The surface we are looking at is mostly loops, gathered around a short strand and flanked by pieces of helix, with hydrophobic side chains lying among charged ones. It belongs to a YbaK/aminoacyl-tRNA synthetase-associated domain-containing protein from Bacillota, and the binder covering it is a 122-residue nanobody.

Here is the target: MYIDPVCHTGRPSDQRIPQEEAVYDKLEELGIEFARVDHDHADTMEDCLKIESILGAKICKNLFLCNRQQTEFYLLMMPGDKPFKTKFLSAQLGCSRLSFADENHMRDYLSTIPGSVSALELLFDKENKVRLVIDRDLMNDEYISGHPGISTSTIRLKKEDLLKYVQAVGHEPTYIDLPDPRTMEE

And here is the starting nanobody: QVQLVESGGGLVQAGASLRLSCAASGSISFDDPFIMGWYRQAPGKQRELVAAIDSEDDSTNYADSVKGRFTISRDRAKNMVYLQMNSLKPEDTAVYYCNFKGLIGFSERDSWGQGTQVTVSS

Folding the sequences together gives this model.
Amino acid sequence: MYIDPVCHTGRPSDQRIPQEEAVYDKLEELGIEFARVDHDHADTMEDCLKIESILGAKICKNLFLCNRQQTEFYLLMMPGDKPFKTKFLSAQLGCSRLSFADENHMRDYLSTIPGSVSALELLFDKENKVRLVIDRDLMNDEYISGHPGISTSTIRLKKEDLLKYVQAVGHEPTYIDLPDPRTMEE
Amino acid sequence: QVQLVESGGGLVQAGASLRLSCAASGSISFDDPFIMGWYRQAPGKQRELVAAIDSEDDSTNYADSVKGRFTISRDRAKNMVYLQMNSLKPEDTAVYYCNFKGLIGFSERDSWGQGTQVTVSS
Repeated sequence: MYIDPVCHTGRPSDQRIPQEEAVYDKLEELGIEFARVDHDHADTMEDCLKIESILGAKICKNLFLCNRQQTEFYLLMMPGDKPFKTKFLSAQLGCSRLSFADENHMRDYLSTIPGSVSALELLFDKENKVRLVIDRDLMNDEYISGHPGISTSTIRLKKEDLLKYVQAVGHEPTYIDLPDPRTMEE
Repeated sequence: QVQLVESGGGLVQAGASLRLSCAASGSISFDDPFIMGWYRQAPGKQRELVAAIDSEDDSTNYADSVKGRFTISRDRAKNMVYLQMNSLKPEDTAVYYCNFKGLIGFSERDSWGQGTQVTVSS
């Protein structure tokens, strides 16, 4: 698997797919600075850690979830090294049990596919079908990472700039405090 | 990378039973929740959900057309998922695909097996 060893500033000079270009257009419109690493699809934790090292920011978990009836959709951002348990999320949101949403809704609402989901794709959710949920522990870091419409690039931007971006595209985050199951041992 | 390997398909008479197995291996994040299940695709039709099982509590979801006849289960220790198919009908004829929805590293992935043919003759 190839990872460009250079962390670039800003958008690439070559032409990219429309979804990637749209994310870069919005970031530039908002005056948001970002760093970028281009890479092949990351298929292992080792690959993700290499990308983190070059990028200078942790890669977070991005989970696209829905209720059983498939009428409520959520994008959860949480620390990559924290195990996720759906019961903790459902309890804090005061909703019924959540599970992974299917690929069709990911394409319909976020114009993306599994492996490319991040808060940056909320740009494409014009009807606000997806509710953004952030584990507050992510706000302890100066930078947050995401995919700019494609799984073969990862960008980092300041956490304040991510919040500026998602608000500008019509999404106000809900903050939660997910417990770390490893620290909750009997 | 996740590998899903199906087995147990074949040709049977209407009213018979079959048990499908799916073995999952690779870089799966088993500390995080995942869904495994079975989809099927008959010739000229769209792939449809048959049964799914949630890793956290083993809760299940079935298509209406198979409720009461099919049972999904799993062996947590072996990362195996099974579909017990009873009272088979010709309408159940399809290629059956194992599916995994979960995390590989930090990324949500939707992975599929190669499929196993089930044919039910009248």

Numbering runs sequentially along each chain and follows no antibody scheme. Every structure and outcome here comes from computation, and none has been checked by experiment. Each design applies its swaps to the running best, initially the starting nanobody.

We begin in CDR3 with S107R+E108R. Ser107 only grazes the target's Gly115, while Glu108 rests on target Phe100 and hydrogen-bonds to the backbone of Phe64 and Gly115. The pair is predicted to be tolerated, without gain, so we keep the start. Arg107 bonds to the target's His147, Gly115 and Ser151, and Arg108 trades the Phe64 bond for one to Ala101. Gains and losses may cancel.

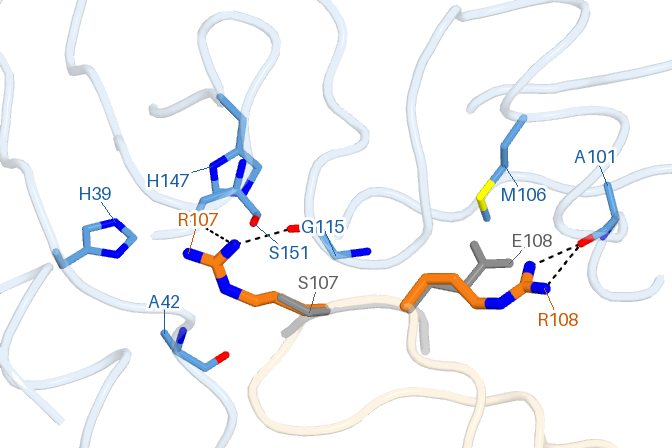
S107R+E108R is shown near Gly115, His147 and Ser151, with old side chains gray, new ones orange and target residues blue. The close-ups each come from a single predicted structure, whose polar contacts are dashed; the description keeps to bonds found in a majority of the models.

Next comes D57W+F106V. Asp57, in CDR2, forms a salt bridge with target Arg97, and Phe106, in CDR3, nestles among the target's Met45, Cys48, Ile59, Lys61 and Gly80. Predicted affinity hardly moves, and the running best stands. Trp57 leans on Arg97 and Val106 still reaches Met45, Lys61 and Gly80, so packing perhaps covers the losses.

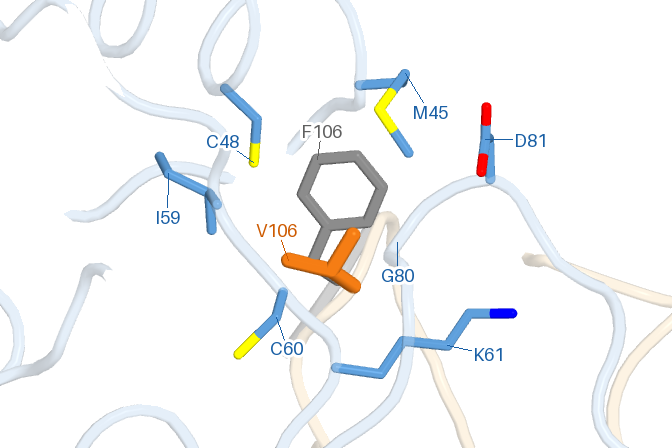
F106V is shown with target Met45, Cys48, Ile59 and Lys61.

In K101M+E108W, both in CDR3, we replace a lysine lying against target Asp102 and the glutamate bonded to target Phe64. This design scores below the running best and is dropped. Met101 scarcely reaches the target, and Trp108 touches its Phe100 and Met106 but loses the Phe64 bond. Removing a positive charge beside Asp102 may be costly, though neither swap is isolated.

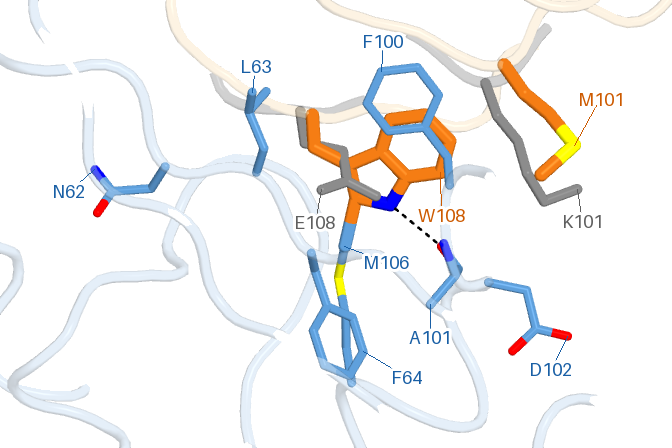
K101M+E108W appears beside target Phe64, Phe100 and Asp102.

Now take S107Q+D110N. Ser107 has just its glancing contact with target Gly115, and Asp110, also in CDR3, sits on the target's Pro114, close to its Glu103. The modelled interface improves, and this becomes the running best. Gln107 reaches far enough to hydrogen-bond with target His147, and Asn110 bonds to Glu103. The longer reach and the relief of repulsion between acids could both contribute.

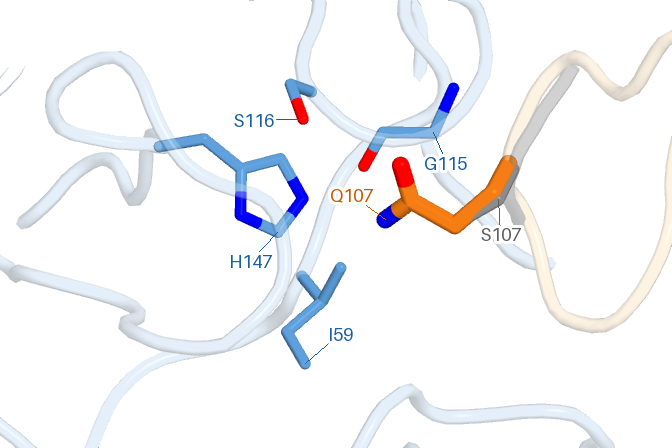
S107Q is drawn with target Gly115 and His147.

On that background comes L103M+E108W. Leu103, in CDR3, touches the target strand at Lys61 and Leu63, and Glu108 bonds to the target backbone at Phe64 and Gly115. The design scores about level and is set aside. Met103 keeps the leucine's partners, while Trp108 retains only target Phe100. Those backbone bonds seem dispensable here, which casts some suspicion on K101M in the earlier pair.

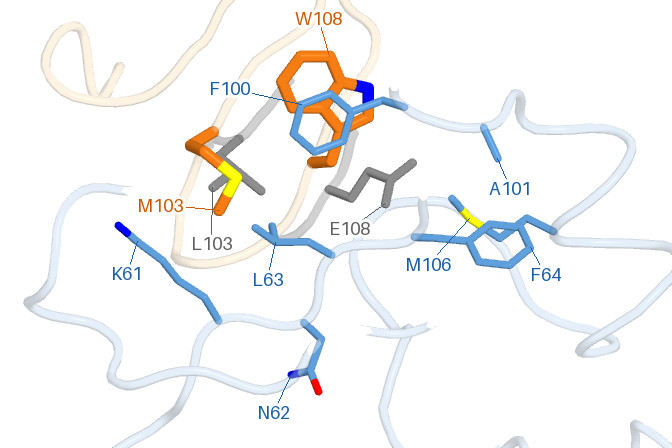
L103M+E108W is shown against target Lys61, Leu63 and Phe100.

With F106Y+E108Q, we alter the ring beside target Met45 and the acid beside target Phe64. No real change in affinity is expected, and neither swap is kept. Tyr106 occupies the same patch, and Gln108 keeps the backbone bonds while adding one to target Ala101. These close analogues probably do much the same jobs.

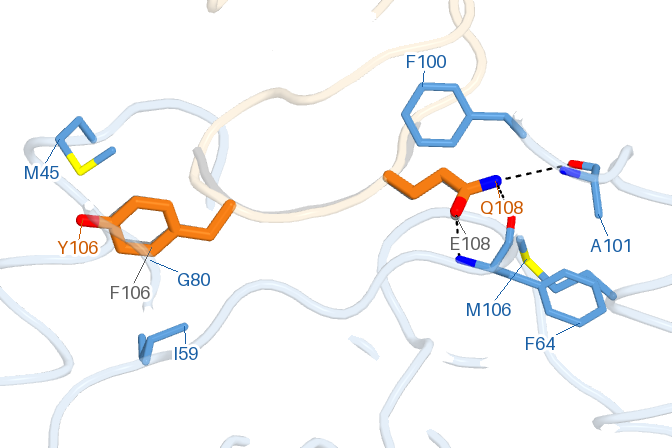
F106Y+E108Q appears among target Met45, Ile59, Phe64 and Ala101.

G102A+G105K gives side chains to two CDR3 glycines. Gly102 skims target Phe100, and Gly105 skims the target's Thr44, Met45 and Cys48. The pair is predicted to destabilize the complex severely, so the glycines stay. The nanobody can no longer be placed reliably, leaving no new contacts to interpret. The loop may need glycine's small size or unusual backbone angles at one or both sites.

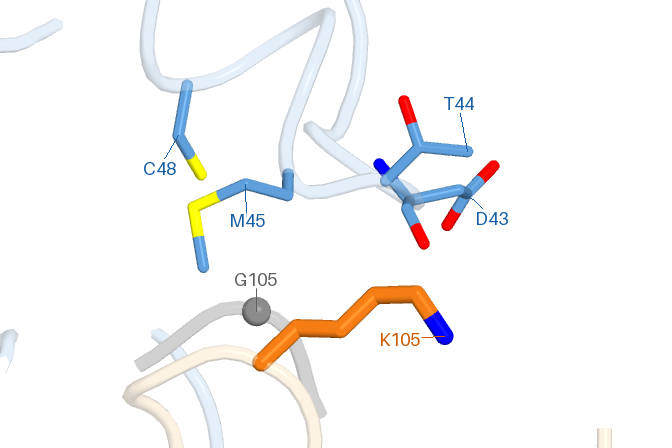
G105K is drawn near target Thr44, Met45 and Cys48.

We turn to P33T+D54Q. Pro33, in CDR1, rests against target Phe84 and Thr86, and Asp54, in CDR2, pairs with target Arg97. These swaps are expected to enhance affinity, and both are carried forward. Thr33 hydrogen-bonds to the Phe84 backbone, while Gln54 gives up the salt bridge and bonds to Thr86. Threonine offers a backbone NH and a hydroxyl that proline lacks, which plausibly suits this target loop, though the credit may be shared.

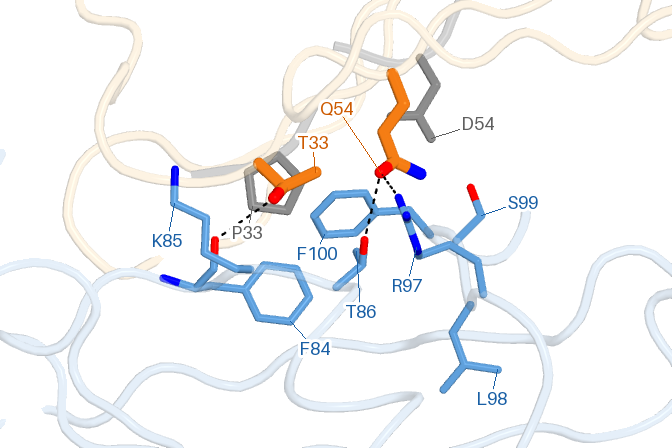
P33T+D54Q is shown with target Phe84, Thr86 and Arg97.

R109Y replaces a CDR3 arginine that bonds to the backbone of target Ala42. It is predicted to be neutral, and we keep the arginine. Tyr109 finds no lasting partner, suggesting that the original bond contributes little.

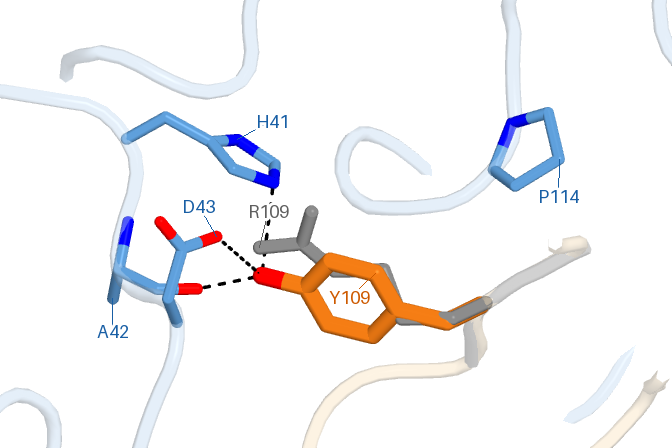
R109Y appears near target His41, Ala42 and Asp43.

Then comes Q54E+E108Q, where Gln54 bonds to target Thr86 and Glu108 to target Phe64. The modelled interface holds steady, as does the running best. Glu54 restores a salt bridge to target Arg97, and Gln108 preserves the Phe64 bond. Meanwhile the binder's Glu56 loses bonds to target Thr86 and Lys87, possibly offsetting the bridge.

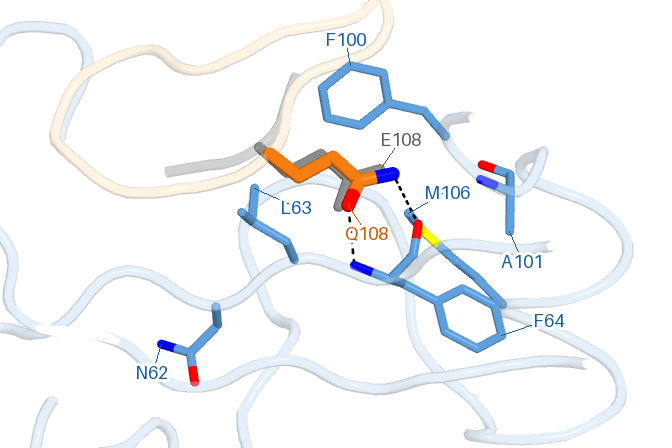
E108Q is drawn beside target Phe64, Phe100 and Met106.

Consider E56L+L103R. Glu56, in CDR2, lies along target Lys85 and Lys87 and hydrogen-bonds to Thr86 and the Lys87 backbone; Leu103 touches target Lys61 and Leu63. This design scores far below the running best and is discarded. Leu56 keeps only the Lys85 contact. Arg103 stays on the strand and bonds to target Asn62, but brings positive charge beside Lys61. Either that repulsion or the loss of the glutamate's network could be responsible.

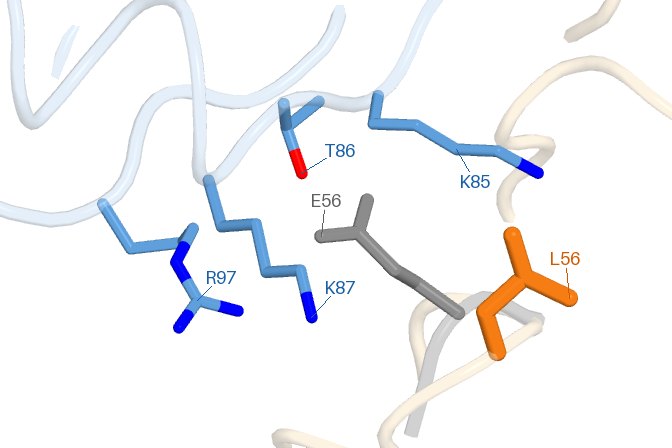
E56L is shown with target Lys85, Thr86 and Lys87.

I35E changes a CDR1 isoleucine that contacts target Ser99 and Phe100. The swap is predicted to be advantageous and joins the running best. Glu35 touches only Phe100, so its own contacts do not explain the gain. The binder's Gln54 now settles against target Arg97 and bonds to the Leu98 backbone, hinting at an indirect effect.

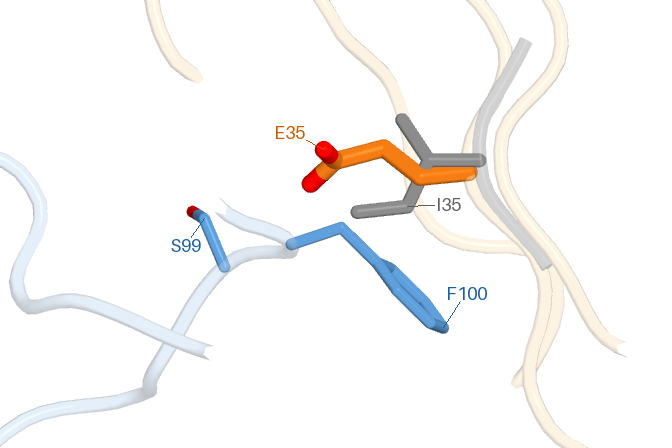
I35E appears next to target Ser99 and Phe100.

In F106G+E108Q, we remove the ring that spans the target patch around Met45 and Ile59, and again alter the glutamate at target Phe64. Predicted affinity is essentially unchanged, and the design is not adopted. Gly106 makes a backbone bond to target Asn62, while Gln108 adds contact with target Phe64 and Met106. Either these compensate, or the ring matters less than its many neighbours suggest.

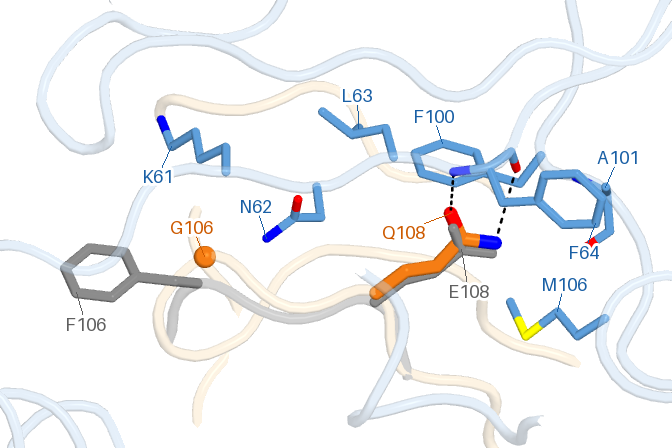
F106G+E108Q is drawn with target Asn62, Phe64 and Met106.

L103V+E108Q shortens the leucine on target Lys61 and Leu63, alongside the same swap by target Phe64. The design scores on a par with the running best, which stays. Val103 keeps both strand contacts and Gln108 keeps its backbone bonds, so a smaller hydrophobic residue seems sufficient at 103.

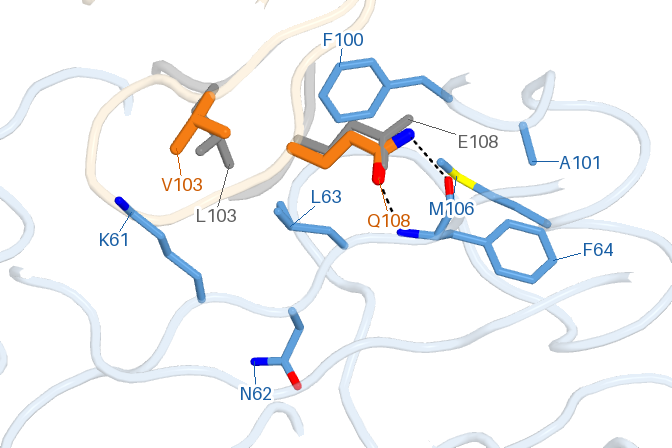
L103V+E108Q is shown along target Lys61, Leu63 and Phe64.

Now we try T33W+Q107L. Thr33 bonds to the target backbone at Phe84 and Thr86, and Gln107 bonds to target His147. The modelled interface deteriorates sharply, and we keep neither swap. Trp33 spreads onto target Ser99 and Phe100, while the binder's Glu35 loses its contact there. Leu107 leaves His147 for target Ala42 and Cys48. Crowding at 33, lost hydrogen bonding, or both may be the cause.

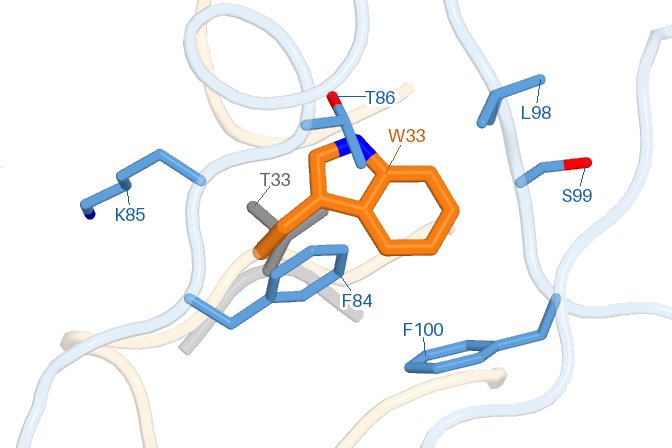
T33W appears among target Phe84, Thr86, Ser99 and Phe100.

N61M+I104Q changes a CDR2 asparagine touching target Arg68 and a CDR3 isoleucine touching target Asp43. The pair is predicted to be tolerated but brings no advantage, so it is left behind. Met61 still meets Arg68, and Gln104 only brushes Ala42 and Asp43, suggesting that the isoleucine's contact is minor.

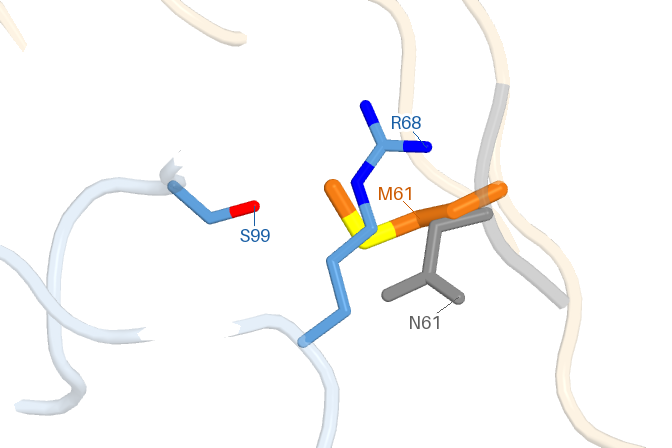
N61M is drawn near target Arg68 and Ser99.

The overall best therefore carries P33T+I35E+D54Q+S107Q+D110N. It scores far above the start, and its interface is predicted with confidence.

Here is its sequence: QVQLVESGGGLVQAGASLRLSCAASGSISFDDTFEMGWYRQAPGKQRELVAAIQSEDDSTNYADSVKGRFTISRDRAKNMVYLQMNSLKPEDTAVYYCNFKGLIGFQERNSWGQGTQVTVSS

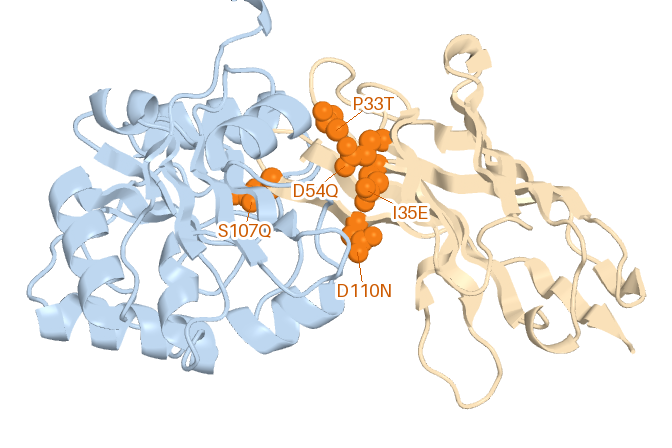
The whole final complex shows the target in pale blue and the binder in pale orange, with side chains that differ from the start as orange spheres.

So what does this target want? Along its loop from Phe84 to Lys87, the predictions favor polar groups that can bond to backbone: a small threonine at binder position 33 and a glutamate at 56. They also favor glutamine at 54 and glutamate at 35, the only swap whose benefit is seen alone. Around these, the binder's Asp32, Asp57 and Lys101 meet opposite charges on the target's Lys61, Arg97 and Asp102.

In CDR3, the predictions favor a glutamine at 107 that reaches target His147, a neutral amide at 110 near target Glu103, a hydrophobic residue at 103, and glycines at 102 and 105. Binder positions 106 and 108 make broad contact yet accept very different side chains, and no design that changes them brings a predicted gain.

The warnings all come from paired swaps, so individual blame is uncertain. The predictions disfavor filling in those glycines, putting leucine at 56 with arginine at 103, combining a bulky 33 with a nonpolar 107 and, less strongly, removing the charge at 101 alongside a tryptophan at 108.